The target is a HigB family toxin from a type II toxin-antitoxin system: MRIVSHRKLKEFYETKGYEDSRIALERWYDIAEKAEWKNLSDIKVDFLSVDYVGNQHYVFNIRGNNYRLVVVVKFTIGYVFIRWVGTHKDYDKIDCSTI

The starting design is an 85-residue minibinder: QNLAGASLEEMERAFAAEFKEYIRTGNISRIQRFIRENARYIRSPREARRIIAAMEASVRDPEELDDSFAEAFVLLIDEWERANQ

Co-folded model of the target and the binder:
Amino acid sequence: MRIVSHRKLKEFYETKGYEDSRIALERWYDIAEKAEWKNLSDIKVDFLSVDYVGNQHYVFNIRGNNYRLVVVVKFTIGYVFIRWVGTHKDYDKIDCSTI
Amino acid sequence: QNLAGASLEEMERAFAAEFKEYIRTGNISRIQRFIRENARYIRSPREARRIIAAMEASVRDPEELDDSFAEAFVLLIDEWERANQ
Repeated sequence: MRIVSHRKLKEFYETKGYEDSRIALERWYDIAEKAEWKNLSDIKVDFLSVDYVGNQHYVFNIRGNNYRLVVVVKFTIGYVFIRWVGTHKDYDKIDCSTI
Repeated sequence: QNLAGASLEEMERAFAAEFKEYIRTGNISRIQRFIRENARYIRSPREARRIIAAMEASVRDPEELDDSFAEAFVLLIDEWERANQ
């Protein structure tokens, strides 16, 4: 997939207190960048715990239950748009289907 | 501007110019209107990818792509998909 953008991941794991997300986020990025996902089932082969939350939004668990990654996936053109990354606690405060 | 009958190259330049203007001014309403008026002329997933790549390349630093840029790209794809249903 074409991913927009790695910068949002880098800014997160370079933030004090979130450095332990780096390895898991970089692994997610490497897998997603190399993947050719056509549907949710394809994503689940790579990331079993992925959830569809509506409006083309998908949520990944990063480093177990510590972090959430919210993306928009456009399967038609092979793009992934990173919308939000944060702690599971902060995830409970957002509307993940509309960000 | 109306892109009816425009070549892919003309569409690439026009969308890139509007995206660059959006980055310079922060005027989201202008690029949203441009997208809603012109996304219908994109004829294939390949053309959509080329146009988005041209918009990305119009920024000086590709690492400056953030949520605001993602919103413009998502809108373009949504409007193109809607117009081709």

The site centers on target strands carrying Val4, Val72, Tyr79 and Phe81, along with the basic Arg2, Lys74 and Arg83. Target helices contribute Arg7, Lys8, Thr76 and Ile77, and loops add Ser5 and Gln56. The binder meets this surface with helices 3 and 4. All structures and effects described here come from a model's predictions, and none has been measured.

The first variant makes two mutations in binder helix 3, P45T and I52L. Pro45 only grazes target Thr76 and Ile77, while Ile52 rests on target Tyr79. The pair is computed to be favorable and becomes the parent sequence, on which further mutations are made. Thr45 and Leu52 both reach target Ile77, Leu52 keeps the tyrosine contact, and binder Arg49 gains a hydrogen bond to the target backbone. Better coverage of this nonpolar patch may explain the gain, though neither mutation is tested alone.

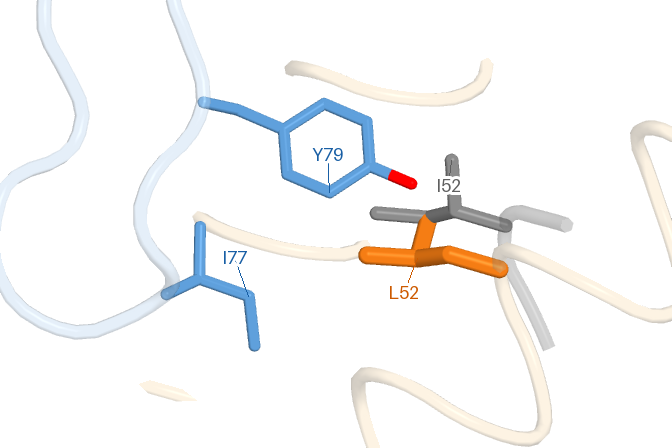
I52L beside target Ile77 and Tyr79, with the old side chain gray, the new one orange and target residues blue. These views use one predicted model apiece and draw its polar contacts as dashes; only those that persist from model to model count as bonds in the text.

Next come L52F and A70Q. Leu52 lies against target Ile77 and Tyr79, and Ala70, in helix 4, against target Phe81. This variant is computed to be unfavorable and is set aside. Both new residues keep those partners and Gln70 adds a hydrogen bond to target Arg83, but binder Asp66 loses its bond to target Ser5. The larger side chains may fit less comfortably, outweighing the new polar contact.

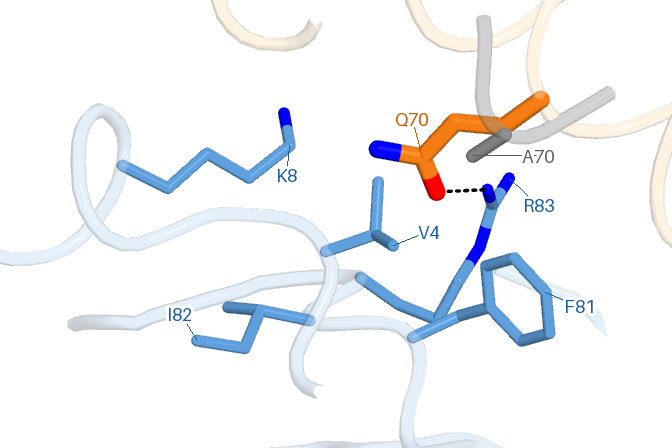
A70Q among target Val4, Lys8, Phe81 and Arg83.

E56N and A70L replace a helix 3 glutamate that forms a salt bridge with target Arg2 and the alanine on target Phe81. The computed effect is strongly unfavorable, so the parent sequence stands. Leu70 extends to target Val4, but Asn56 hardly reaches the arginine. Losing the charge pair is a plausible cause, and bulk at position 70 could also contribute.

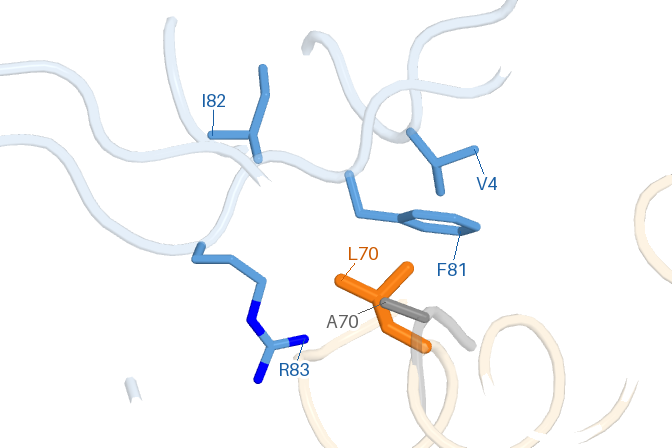
A70L with target Val4, Phe81 and Arg83.

T45P restores the starting proline, and A48M lengthens a nearby side chain in helix 3. In the parent sequence, Thr45 sits against target Ile77, which Ala48 only brushes. Together they are computed to be favorable, and both are carried forward. Pro45 now meets target Thr76 while Met48 covers target Ile77. A flexible, nonpolar methionine suits such a surface, and the added packing may outweigh the hydrogen bonds lost by binder Arg49 and Asp66.

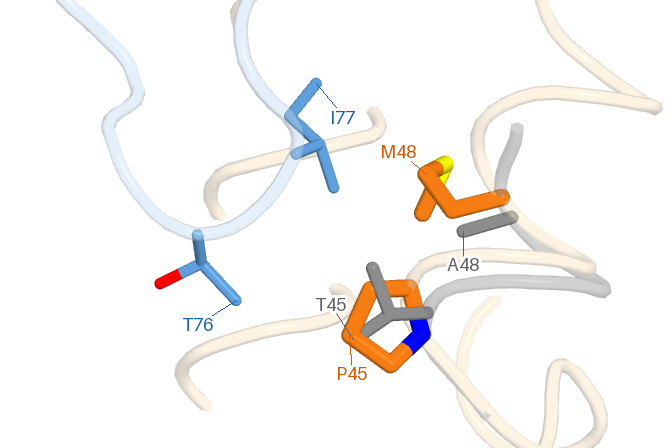
T45P and A48M next to target Thr76 and Ile77.

F34M alters a helix 2 residue with no lasting target contact, and D67E lengthens the helix 4 aspartate paired with target Lys8. The variant is computed to be about neutral and is not kept. Met34 stays out of the interface and Glu67 preserves the salt bridge, which suggests that the flexible lysine can accommodate either acid.

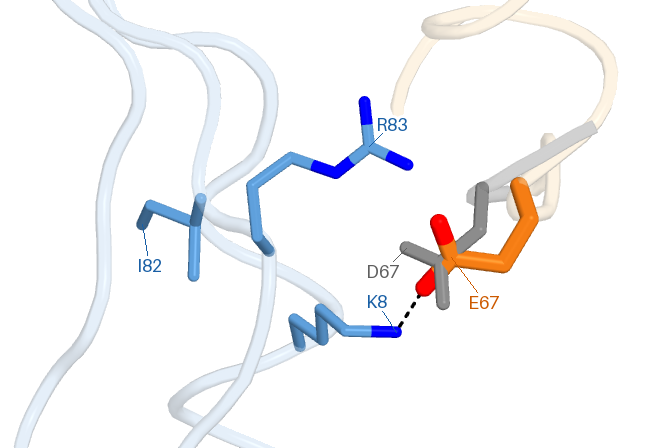
D67E near target Lys8 and Arg83.

In helix 4, E64K reverses a charge that lightly touches target Arg7, and V74E replaces a valine resting on target Phe81. Little change is computed, and the parent sequence is retained. Lys64 remains marginal. Glu74 keeps the phenylalanine contact and forms a salt bridge with target Arg83, while binder Trp80 loses target Ile77. The cost of stripping water from a carboxylate beside a nonpolar patch may cancel what the bridge offers.

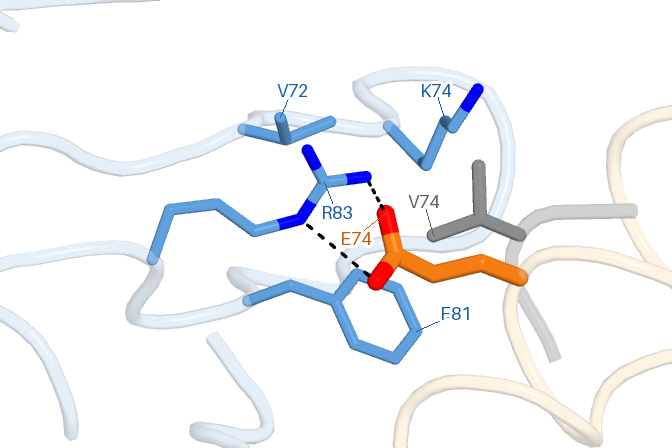
V74E among target Val72, Lys74, Phe81 and Arg83.

A70S, made alone, adds a hydroxyl to an alanine that in this parent sequence only skims target Phe81 and Arg83. It is computed to be essentially neutral and is not adopted. Ser70 makes the same faint contacts, so a small polar group appears to be tolerated here.

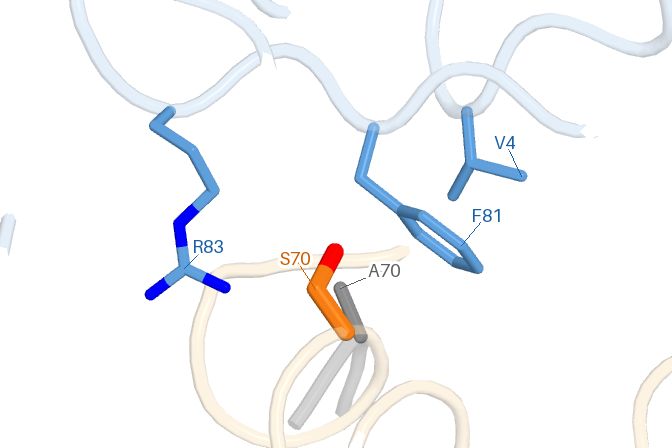
A70S with target Val4, Phe81 and Arg83.

Another variant combines M48Q with V74E, changing the methionine on target Ile77 and the valine on target Phe81. It is computed to be highly unfavorable and is dropped. The binder can no longer be placed reliably on the target, so no new contacts can be read. Because V74E is tolerated alongside E64K, suspicion falls on the polar Gln48, or on weakening two hydrophobic contacts at once.

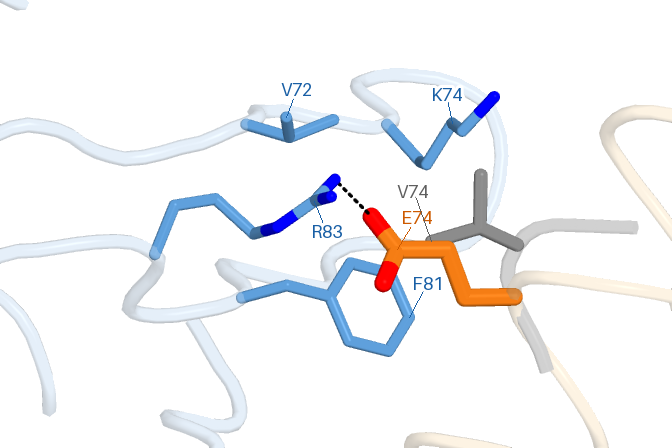
V74E shown with target Val72, Lys74, Phe81 and Arg83.

K20R exchanges one basic residue for another in helix 1, where Lys20 has no consistent target partner. The computed result is about level with the parent sequence, which stays. Arg20 finds no partner either, as expected of a conservative mutation away from the site.

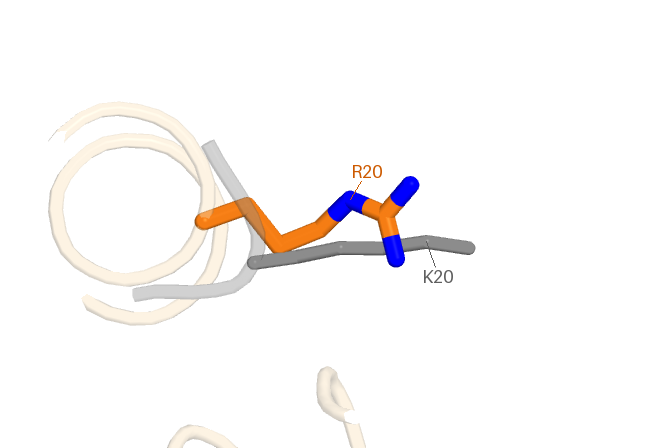
K20R, with no target residue near enough to draw.

R60E reverses the charge of a binder loop residue outside the interface, and W80Y shrinks the helix 4 ring that lies over target Thr76 and Ile77. The pair is computed to make little difference, and neither is kept. Neither new residue holds a contact with the target. The tryptophan's packing therefore seems dispensable, unless the charge reversal offsets its loss.

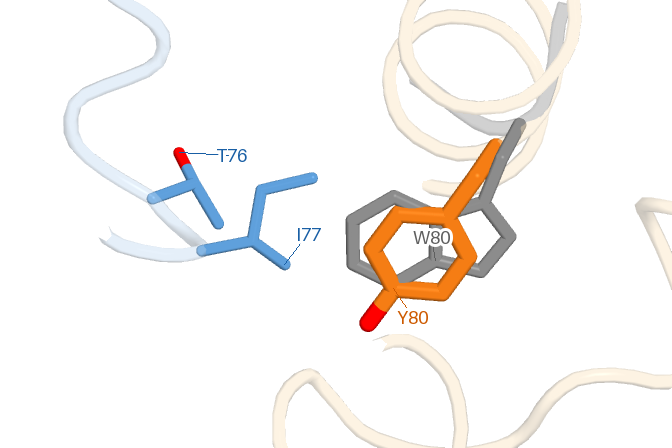
W80Y beside target Thr76 and Ile77.

R49M and A53V both fall in helix 3, where Arg49 leans on target Ile77 and Ala53 just reaches target Tyr79. This combination is computed to be very unfavorable and is discarded. Met49 has only glancing contact with those two residues, and Val53 with target Arg2, although binder Asp66 gains bonds to target Ser5 and Arg7. The arginine's long stem may supply useful packing, or the branched valine may sit poorly in the helix.

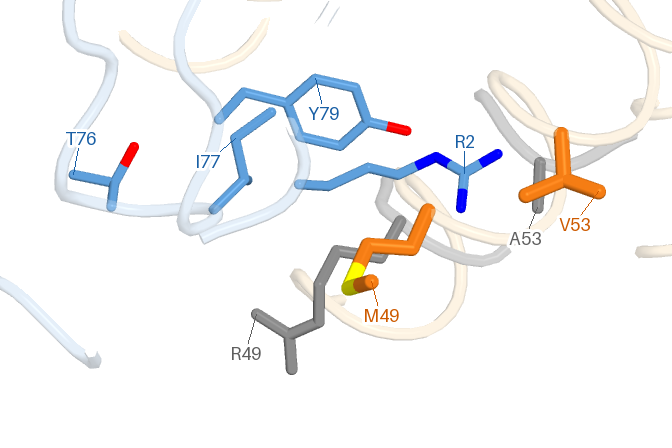
R49M and A53V with target Arg2, Thr76, Ile77 and Tyr79.

F73Y and I77L change the middle of helix 4. Binder Phe73 contacts target Phe81, and binder Ile77 nestles among target Lys74, Ile77 and Phe81. A large unfavorable effect is computed, leaving the parent sequence in place. Leu77 keeps the same partners and Tyr73 adds target Tyr79, so their own contacts do not explain the drop. Binder Trp80 and Leu65 do lose their packing, hinting that even conservative mutations here can shift how the helix sits.

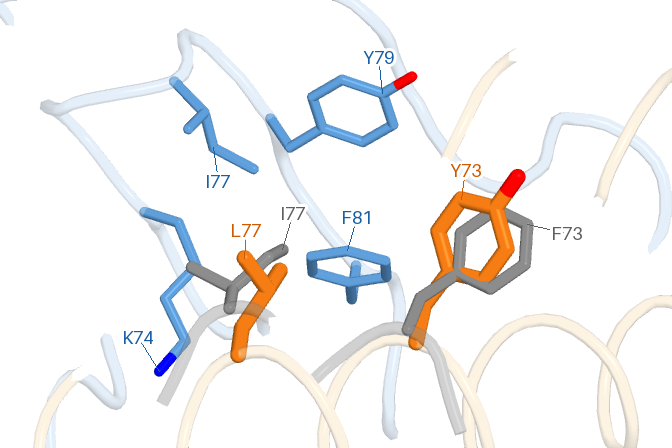
Binder mutations F73Y and I77L facing target Lys74, Ile77, Tyr79 and Phe81.

L65H puts a more polar ring near the start of helix 4, in place of a leucine touching target Val4. The mutation is computed to be favorable and joins the parent sequence. His65 itself makes no persistent target contact, but binder Glu63 settles against target Ser5 and Arg7, and binder Asp66 regains its hydrogen bond to that serine. The benefit is probably indirect, arising from how the neighbors meet the polar edge of the site.

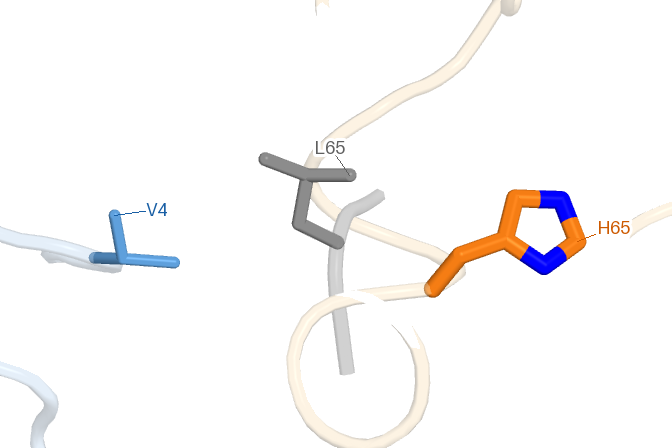
L65H near target Val4.

D67S and V74W come next. Asp67 now forms salt bridges with target Lys8 and Arg83, and Val74 fits against target Lys74 and Phe81. Computed to be strongly unfavorable, this variant is not carried forward. Ser67 loses both bridges, Trp74 contacts target Val72 and Arg83 in place of the valine's partners, and binder Asp78 loses its hydrogen bond to target Gln56. Lost charge pairing, an oversized ring, or both could be responsible.

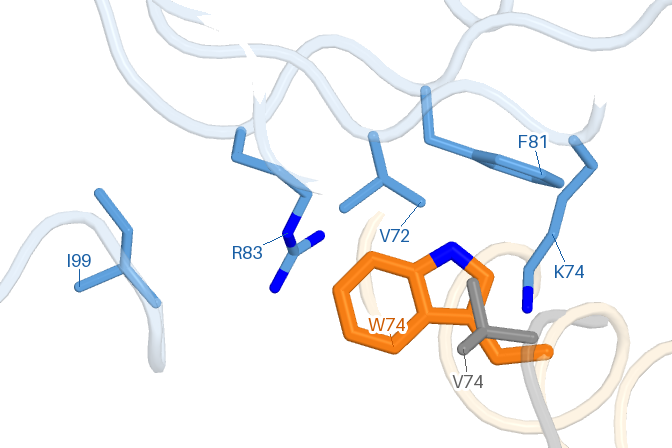
V74W among target Val72, Lys74, Phe81, Arg83 and Ile99.

V74E is then made alone, replacing the same valine on target Lys74 and Phe81. Here it is computed to be unfavorable, so valine stays. Glu74 again bridges to target Arg83, but binder Asp67 loses its own bridge to that arginine, and binder Glu63 loses packing. The acids may compete for one partner. That would fit the earlier neutral result with E64K, whose parent sequence has no such Asp67 bridge to lose.

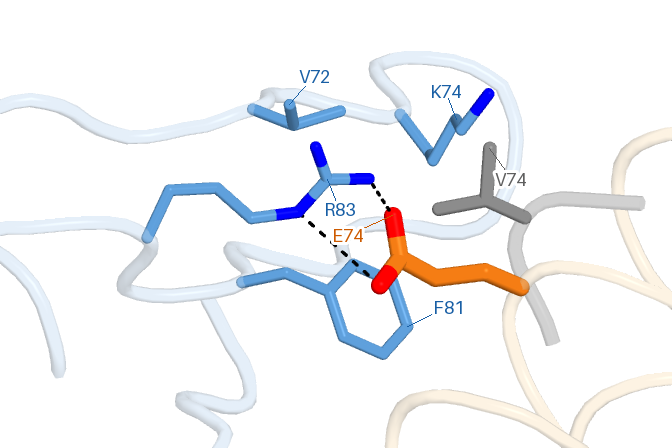
V74E with target Val72, Lys74, Phe81 and Arg83 around it.

F69L and A70S alter adjacent residues in helix 4. Phe69 scarcely touches target Val4, and Ala70 lies on target Phe81. The pair is computed to be favorable and gives the new parent sequence. Leu69 closes onto the valine, and Ser70 hydrogen-bonds to target Arg83, which parts from binder Asp67. Binder Glu81 also gains a salt bridge with target Lys74. Since A70S alone is neutral in an earlier background, the gain may come from the leucine's fit or from the two acting together.

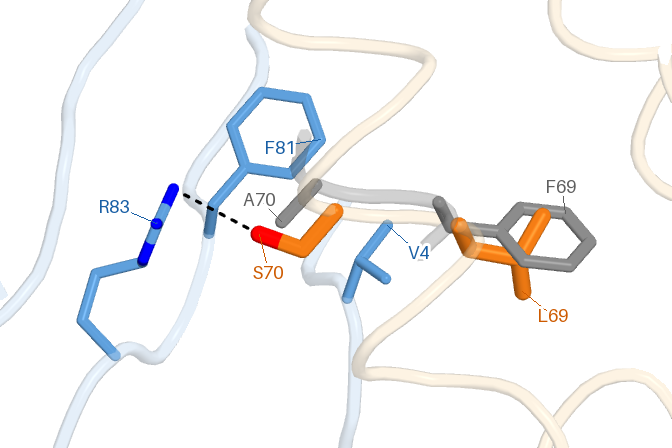
F69L and A70S beside target Val4, Phe81 and Arg83.

L52E and E63N add an acid to helix 3 and remove one from helix 4. Leu52 rests on target Tyr79, while Glu63 lies against target Ser5 and Arg7, with a backbone hydrogen bond to the latter. The computed outcome is severely unfavorable, and the variant is rejected. No dependable binding geometry is predicted, so any explanation is tentative: Glu52 would bring charge into a hydrophobic contact, and Asn63 would remove it beside an arginine.

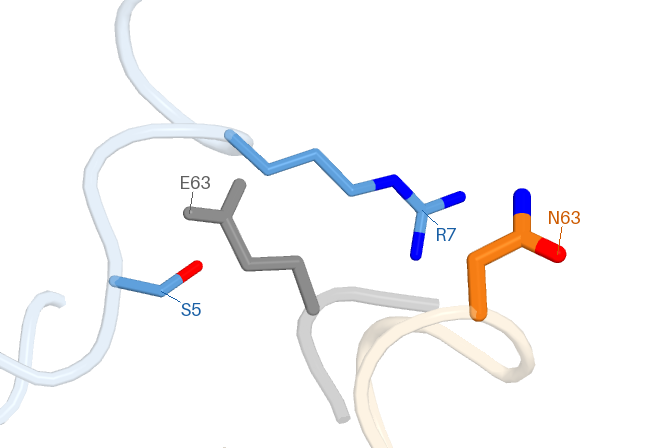
E63N near target Ser5 and Arg7, with the variant laid onto the pose of the parent sequence.

The best design overall carries A48M, I52L, L65H, F69L and A70S: QNLAGASLEEMERAFAAEFKEYIRTGNISRIQRFIRENARYIRSPREMRRILAAMEASVRDPEEHDDSLSEAFVLLIDEWERANQ

It is computed to be far more favorable than the starting design, and its interface is predicted with confidence.

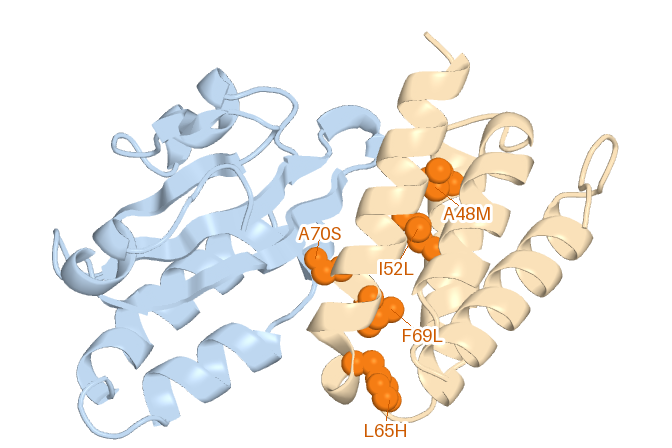
The final complex, with the target pale blue, the binder pale orange and side chains that differ from the start as orange spheres.

Against this target, the predictions favor a closely fitted nonpolar center. On binder helix 3, Met48 and Arg49 cover target Ile77, Leu52 covers target Tyr79, and Pro45 meets target Thr76. On helix 4, Leu69 sits on target Val4, while binder Phe73, Val74 and Ile77 gather around target Phe81. Position 70 appears to need a small residue, with serine able to bond to target Arg83.

Around that center, the favored design answers the target's basic residues with acids: binder Glu56 for target Arg2, Glu63 and Asp66 for target Arg7, Asp67 for target Lys8, and Asp78 and Glu81 for target Lys74. Histidine is preferred to leucine at binder position 65, and positions 20, 34, 60, 64 and 80 appear tolerant of the mutations tried.

The predictions disfavor variants with polar residues at binder position 48 or 52, extra bulk at 52, 70 or 74, or no acid at 56, 63 or 67, as do the results for R49M with A53V and F73Y with I77L. Most of these cautions rest on paired mutations, so individual blame is uncertain. Glutamate at 74 brings no predicted gain despite its salt bridge, a reminder to weigh each new contact against those it displaces.